Client: Which surface of the target does this binder cover?

Consultant: The target is the bacterial transcriptional regulator BasR. The binder, a 92-residue minibinder, lays its strands across a patch of helices, loops and strands that mixes charged and hydrophobic side chains. Every structure and effect on binding discussed here is computed, and none is measured.

Client: The target sequence is: MRWKSYTARIRALLRRHNNQGESELIVGNLTLNMGRRQVWMSGEELILTPKEYALLSRLMLKAGSPVHREILYNDIYNWDNEPSTNTLEVHIHNLRDKVGKARIRTVRGFGYMLVANEEN

The starting binder is: DPARLDNIDFIINRKGRLIAYISIKEGGEFFLFKVVYPLKGKFTKKDEEEFLEELKKLLKEFFKEVGSPVEKELKELKKEFKEFAKEVFKEQ

Backbone model:
């Protein structure tokens, strides 16, 4: 099996969560529109790289629950074209700068979690 | 608070390992598990059945230890894993 379909796996999870691919997931002041691949924070659109969008959308789908770094890594990298493990931490850092440093918690030895409330 | 299945994530990684990352919430804390099943090629119905039984055993053991009912959680696990398996079968 070739894992060219990692995008399809992410979409299947998002479809299941949203019932029909419609398309707003709301977590506190964050609103995700999956069809448009856009996120707003307190009504203002966040400008995200494709990798930042993938991370934030996964974290929003699982808000309040730890997500393992390997899941997040797999969401942003293909099987044949992966950067080093250090690049996940860089994208998380940049994402924290955009959504608030307190909004994304490190779960030591495991991964990351989006805090469901609006505090930074 | 009774224990509950907080989250399960499944992946087949680049090394051909089927992995479940499981979060169980009990007493305000997360209990985190990594369960690994090595695949010998394509993901098969036998692999699906074997891994599901392994995951059920883990949940039964943990929930028994903490004295919480597990039936709802076993149903949720089965549902989530069968949905994952369906997507894997479509893509192979």
């Amino acid at each position: 099996m070739r894992w060219k379909s990692y995008t399809a796996r992410i979409r299947a999870l998002l479809r299941r969560h949203n019932n029909q691919g419609e398309s707003e997931l709301i977590v506190g002041n964050l609103t995700l529109n999956m069809g448009r691949r856009q996120v707003w924070m307190s009504g203002e659109e966040l400008i995200l790289t494709p990798k930042e969008y993938a991370l934030l959308s996964r974290l929003m789908l699982k808000a309040g629950s730890p997500v393992h770094r390997e899941i997040l890594y797999n969401d942003i990298y293909n099987w044949d074209n992966e950067p080093s493990t250090n690049t996940l931490e860089v994208h998380i850092h940049n994402l924290r700068d955009k959504v608030g440093k307190a909004r994304i918690r490190t779960v030591r030895g495991f991964g990351y979690m989006l805090v469901a409330n609006e505090e930074n | 608070d009774p224990a509950r299945l907080d989250n399960i994530d499944f992946i087949i990684n680049r090394k051909g390992r089927l992995i479940a990352y499981i979060s169980i919430k009990e007493g305000g804390e997360f209990f985190l598990f990594k369960v690994v099943y090595p695949l010998k090629g394509k993901f098969t119905k036998k692999d699906e059945e074997e891994f599901l039984e392994e995951l059920k055993k883990l949940l039964k053991e943990f929930f028994k230890e903490v004295g919480s009912p597990v039936e709802k959680e076993l149903k949720e696990l089965k549902k989530e894993f069968k949905e994952f398996a369906k997507e894997v079968f479509k893509e192979q």

Taking each mutant against the best design so far, what does D9A+Y21R do?

Consultant: The predicted effect is strongly negative, with no reliable placement of the binder. In strand 1, its D9 forms salt bridges with the target's R58 and K62. In strand 2, its Y21 lies against target H68, E70, I71 and F110 and hydrogen-bonds to E70. Losing either the acid or the ring could be responsible.

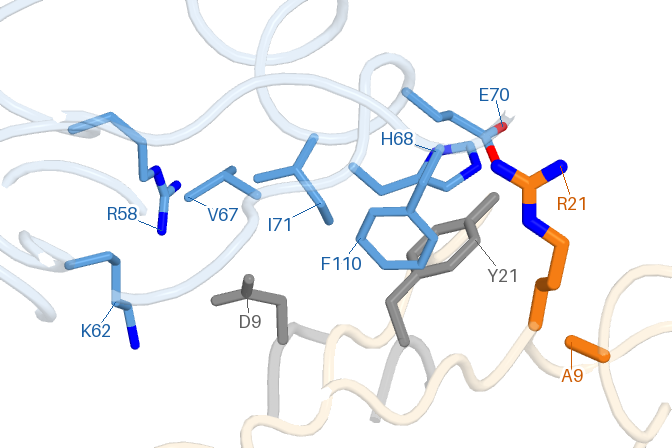
D9A+Y21R near target R58, K62, E70 and F110, with old side chains gray, new ones orange and target residues blue. Here and below, any dashes link polar atoms that lie close in one sampled model; a bond that most other predictions lack is treated as absent in the text.

Client: What about Y21H+V88L?

Consultant: It is far less likely to bind, by the model, and has no dependable pose. Histidine keeps a ring but lacks tyrosine's reach toward target E70. Leucine also enlarges the binder's V88, which rests on target M1 and W3 from helix 2, so the cause is uncertain.

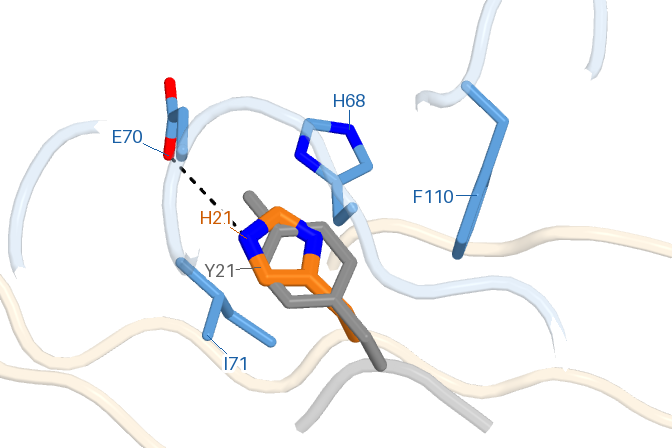
Y21H beside target H68, E70, I71 and F110.

Client: And D6S+E91Q?

Consultant: The modelled interaction gets stronger, so both mutations carry forward. Binder S6 keeps aspartate's hydrogen bond to target S65 and adds one through its backbone, while binder N7 gains one to the backbone of target P66. A small, neutral serine may let strand 1 settle closer. Q91 in helix 2 loses a faint contact with target M1, and its contribution is unclear.

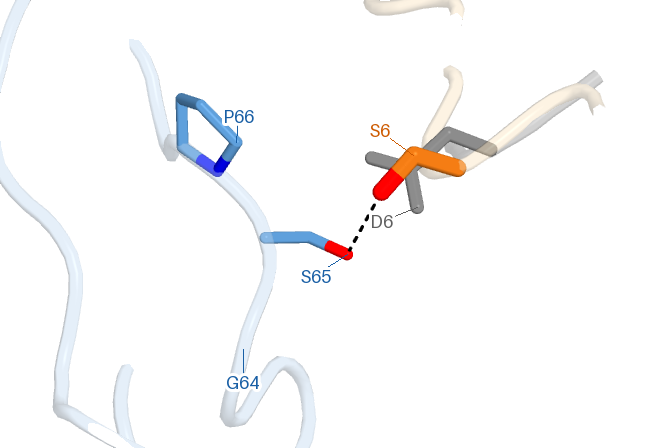
D6S beside target G64, S65 and P66.

Client: How does F10G+F30Q fare?

Consultant: The modelled interaction gets much weaker, and the pose becomes unreliable. The binder's F30, in strand 3, covers target S65, P66 and M113, a largely nonpolar spot that probably suits glutamine poorly. Its F10 only grazes target I71, but glycine could destabilize strand 1.

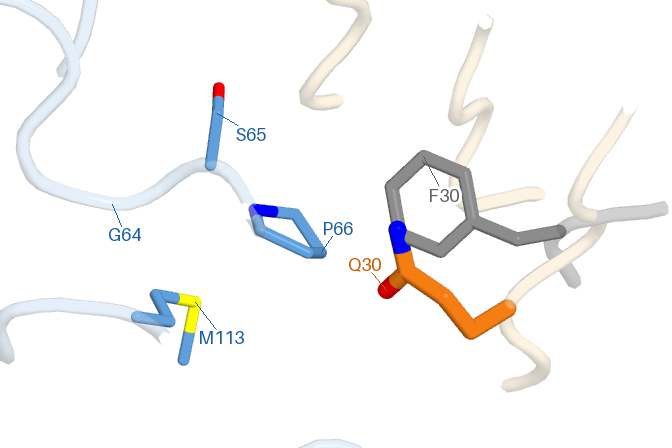
F30Q beside target S65, P66 and M113.

Client: What happens with I11L+F30W?

Consultant: The predicted effect is large and negative. The binder shifts: its L11 keeps isoleucine's contacts with target E70 and I71 but loses N74, and its W30 keeps only P66. Both side chains remain hydrophobic, which suggests that shape matters in at least one place.

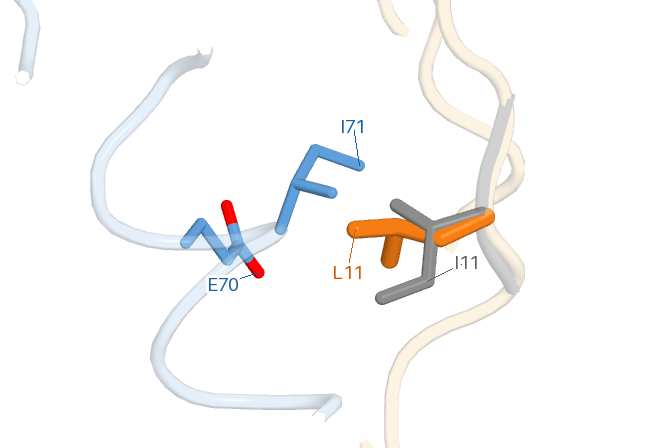
I11L beside target E70 and I71.

Client: What about I8L+N13D?

Consultant: By the model, this mutant is much less likely to bind. Binder N13 in strand 1 hydrogen-bonds to target E70, whereas D13, in a shifted pose, just brushes target W79. Repulsion between two acids is a plausible reason. Binder position 8 skims target K62 either way.

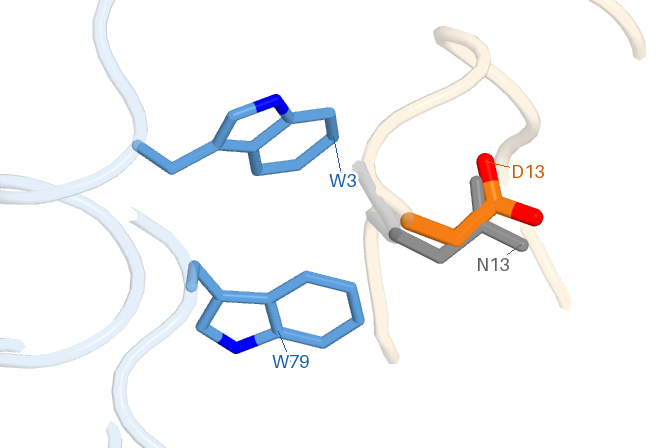
N13D with target W3 and W79.

Client: And R14W+F30I?

Consultant: The modelled interaction weakens sharply, leaving no trustworthy pose. The binder's loop residue R14 hardly meets target Y73, so there is little contact to lose there. Isoleucine may fail to match phenylalanine's flat cover over target P66 and M113, though the bulky tryptophan could also interfere.

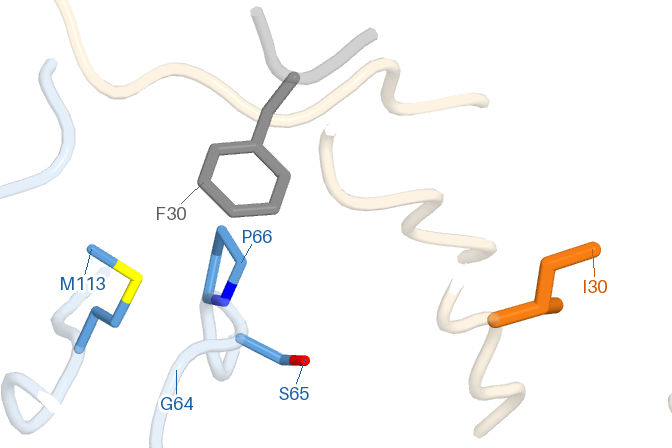
F30I beside target S65, P66 and M113.

Client: What does D9S+R14M do?

Consultant: Its predicted effect is very negative, and the binder moves. Binder S9 still touches target I71 but cannot form aspartate's salt bridge to K62, the likelier cost. Binder position 14 merely trades a faint contact with target Y73 for one with P83.

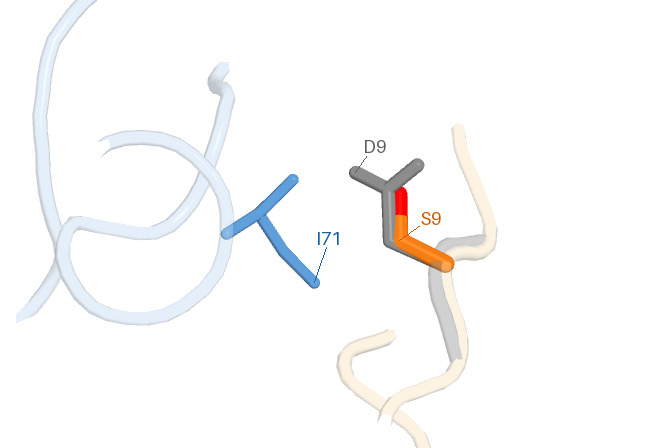
D9S beside target I71.

Client: How about N7Y+L32Y?

Consultant: Binding is far less likely, by the model, and no convincing pose emerges. The binder's N7 hydrogen-bonds to target K62 and the backbone of P66, while its L32 in strand 3 sits against P66 and F110. Tyrosine may be too large for either site.

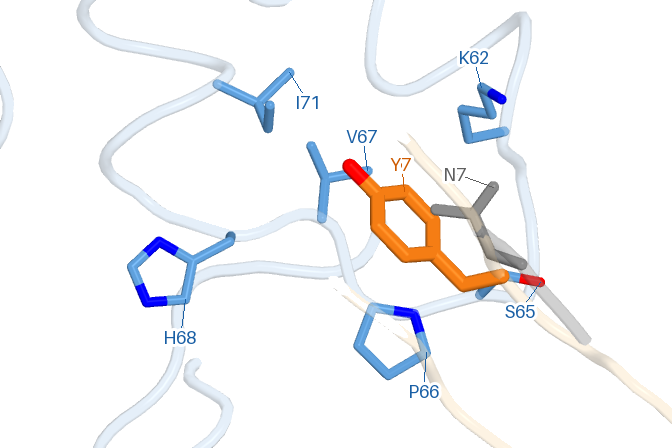
N7Y near target K62, S65 and P66.

Client: And Y21K+L32V?

Consultant: The modelled interaction becomes far weaker, with no reliable pose. Lysine could in principle pair with target E70, but it lacks the broad ring that binder Y21 lays on H68, I71 and F110. Valine also shortens the binder's reach toward target P66 and F110.

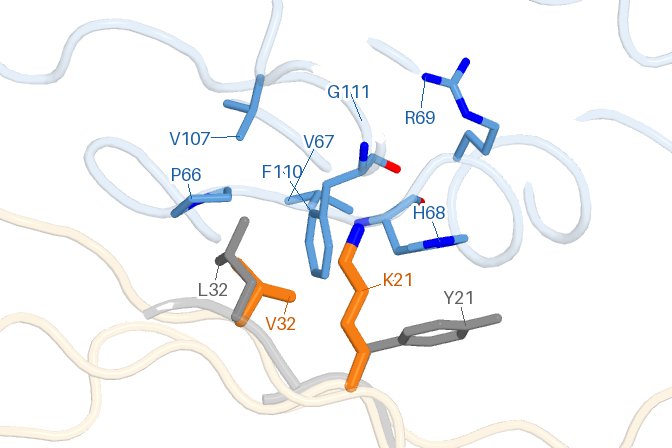
Y21K+L32V near target P66, H68 and F110.

Client: What about N7D+F30Y?

Consultant: The predicted effect is heavily negative, and the binder's placement is uncertain. Aspartate might seem to suit target K62, but it cannot donate a hydrogen bond to P66's backbone as asparagine can. Tyrosine also brings a hydroxyl to the nonpolar patch at target P66 and M113. Either could hurt.

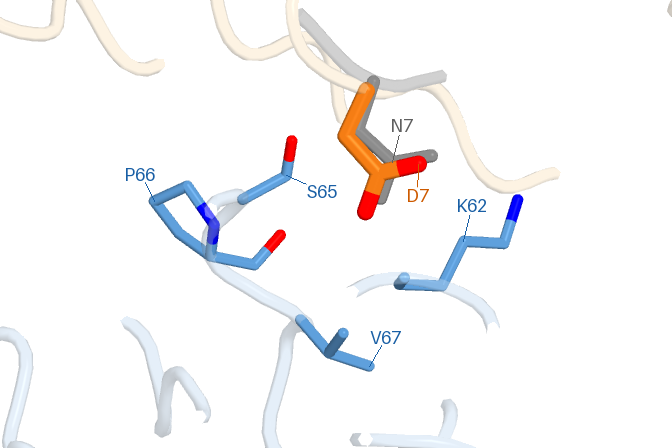
N7D near target K62, S65 and P66.

Client: How does N13Y+L32I do?

Consultant: It is much less likely to bind, by the model, and lacks a credible pose. Tyrosine replaces the compact binder amide that bonds to target E70. Isoleucine matches leucine's size but branches nearer the backbone, which may spoil the fit against target P66 and F110.

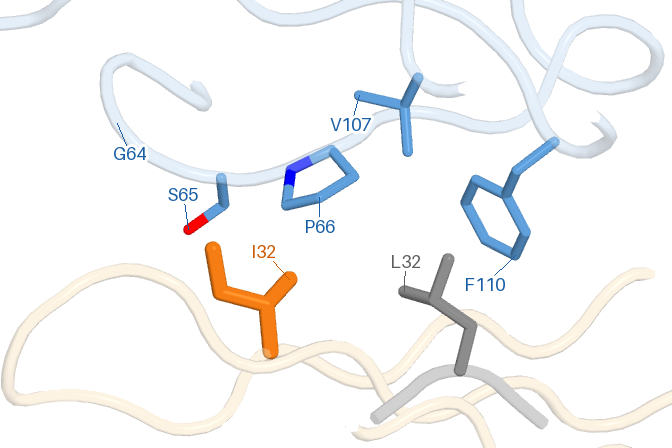
L32I near target P66, V107 and F110.

Client: And N7D+L32I together?

Consultant: The modelled interaction again gets much weaker, without a dependable pose. The binder's hydrogen bonds at N7 and packing at L32 both involve target P66, so this may disturb one site from two sides. Neither mutation appears alone, so their costs cannot be separated.

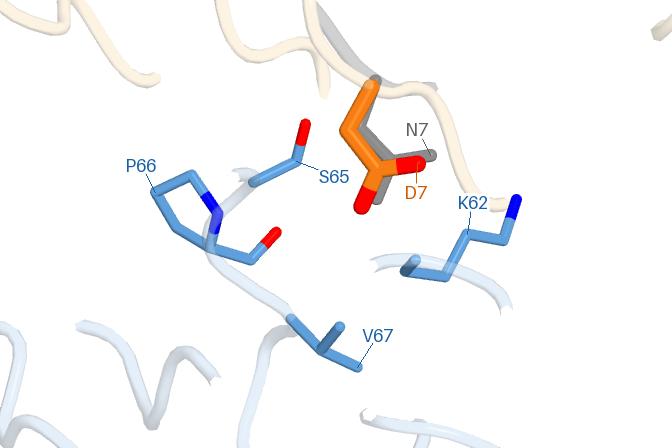
N7D beside target K62, P66 and V67.

Client: What happens with I19K+F30L?

Consultant: The predicted effect is negative. In strand 2, binder K19 forms a salt bridge with target E70, which isoleucine only brushed. However, the pose shifts, binder L30 loses target S65 and M113, and binder L32 leaves P66. The new charge pair apparently does not make up for that packing.

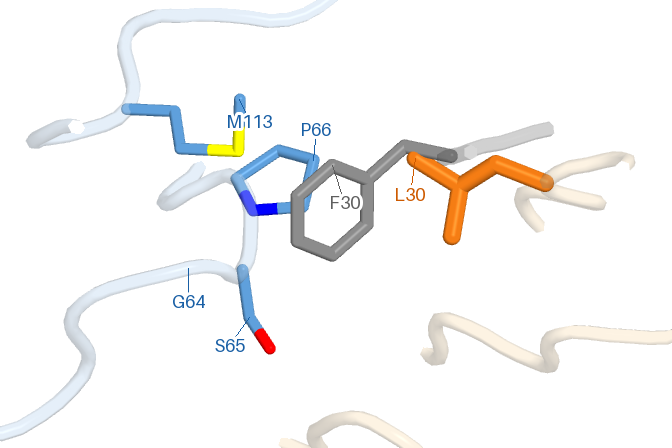
F30L near target S65, P66 and M113.

Client: What about R14Y+F33L?

Consultant: By the model, binding becomes far less likely, and no firm pose is found. Binder R14 and F33, the latter in strand 3, only skim target Y73 and F110 respectively, so the contacts do not explain this.

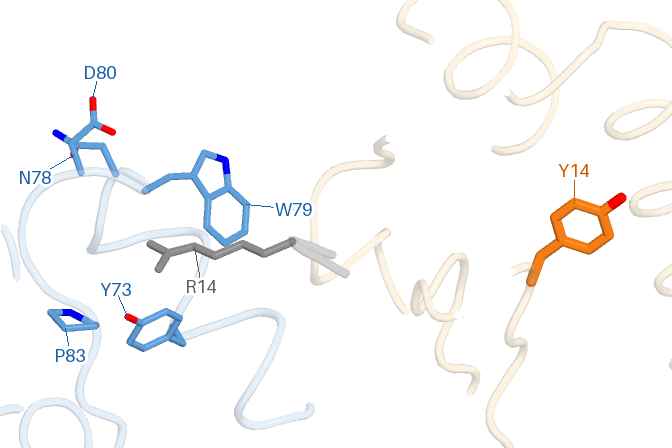
R14Y near target Y73, W79 and D80.

Client: And I8V+E65K?

Consultant: The modelled interaction strengthens, and both mutations are kept. The pose shifts, but binder V8 grazes target K62 just as isoleucine did, and binder position 65 in helix 1 has no lasting target contact with either charge. The contacts offer no clear reason.

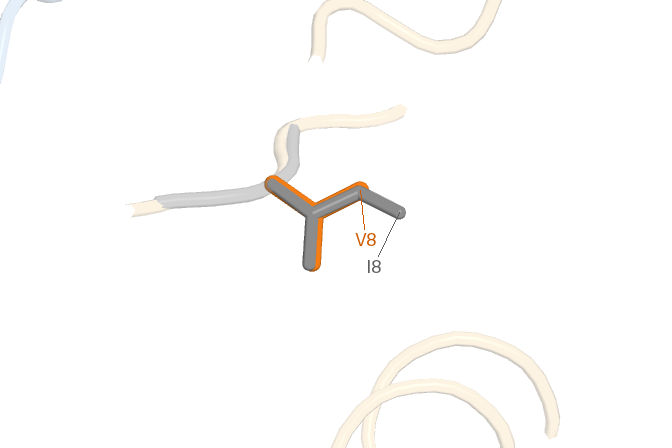
I8V, with no target residue close enough to be drawn.

Client: How does R14Q+F33K fare?

Consultant: This mutant is more likely to bind, by the model, and becomes the best design so far. Binder Q14 rests on target W79, where arginine only skimmed W3, S5 and Y77. Binder K33 gives up a marginal contact with target F110. The backbones of binder F10 and I12 gain hydrogen bonds to target T7 and S5, so the benefit may come from securing the target's N-terminal segment.

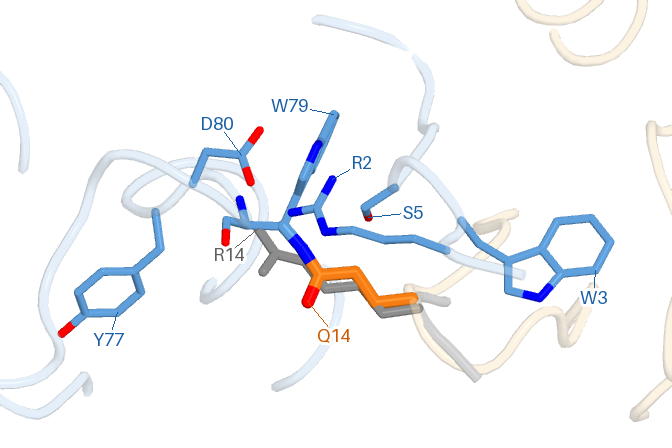
R14Q near target W3, S5, Y77 and W79.

Client: What does Y21R+E87D do?

Consultant: The predicted effect is strongly negative, with no reliable pose. Binder E87 in helix 2 scarcely reaches target R9, so the likelier cause is losing binder Y21's packing and its hydrogen bond to target E70. That fits the other mutants lacking this tyrosine.

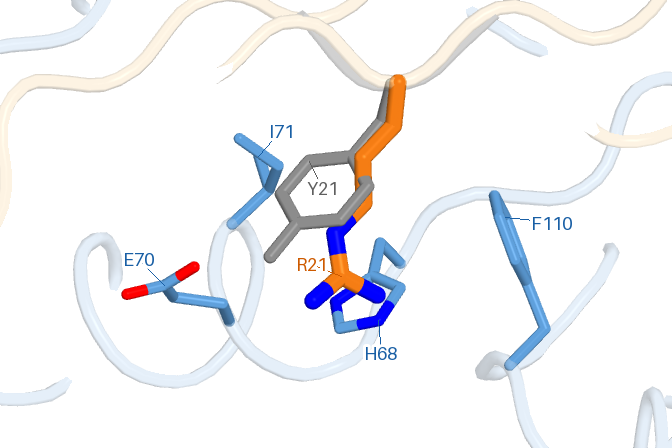
Y21R beside target H68, E70, I71 and F110.

Client: And Q14R+F30W?

Consultant: The modelled interaction is about unchanged, so neither mutation is kept. Binder R14 only brushes target W79, while binder W30 retains S65, P66 and M113 and adds G64. Tryptophan evidently can fit here, which casts suspicion on leucine in I11L+F30W, although the surrounding design differs.

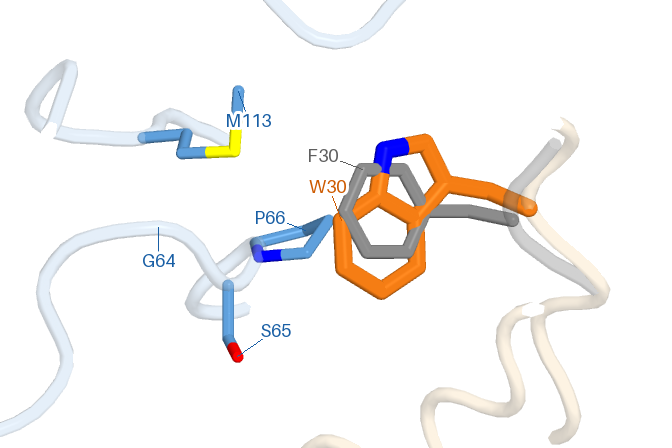
F30W beside target G64, S65, P66 and M113.

Client: Which design is best overall?

Consultant: The one carrying D6S+I8V+R14Q+F33K+E65K+E91Q. It is far more likely to bind than the start, by the model, and its interface is predicted with confidence.

Its sequence is: DPARLSNVDFIINQKGRLIAYISIKEGGEFFLKKVVYPLKGKFTKKDEEEFLEELKKLLKEFFKKVGSPVEKELKELKKEFKEFAKEVFKQQ

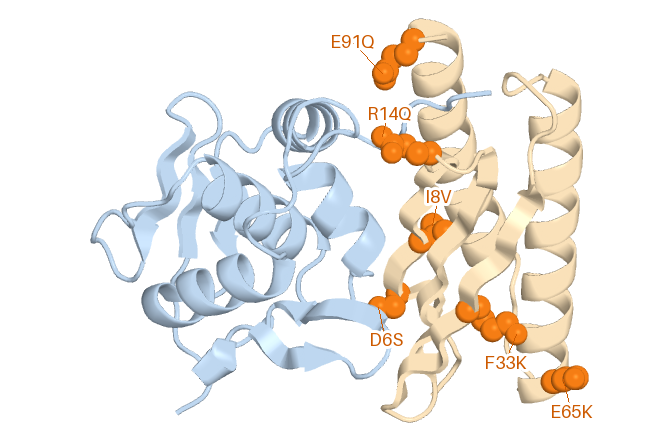
The final complex, with the target pale blue, the binder pale orange and side chains that differ from the start as orange spheres.

Client: So what does this target want from a binder?

Consultant: The predictions favor a hydrophobic center: binder Y21 across target H68, E70, I71 and F110, binder I11 against I71 and N74, binder L32 on P66 and F110, and a large nonpolar ring at binder position 30 over P66 and M113.

Around it, they favor short polar side chains on binder strand 1: S6 for target S65, the amide of N7 and the acid of D9 for K62, and the amide of N13 for E70. The backbones of binder F10 and I12 hold the target's N-terminal segment, while binder helix 2 adds F84, V88 and Q91 against target Y6 and a salt bridge from E80 to target R16.

The predictions argue against replacing binder Y21, removing the charge of D9, putting an acid at 7 or 13, reshaping I11 or L32, or shrinking F30. Because mutations come in pairs, each of these warnings is an inference. The predicted gains all come from changes at the edge of the interface or away from it, with the central side chains left intact.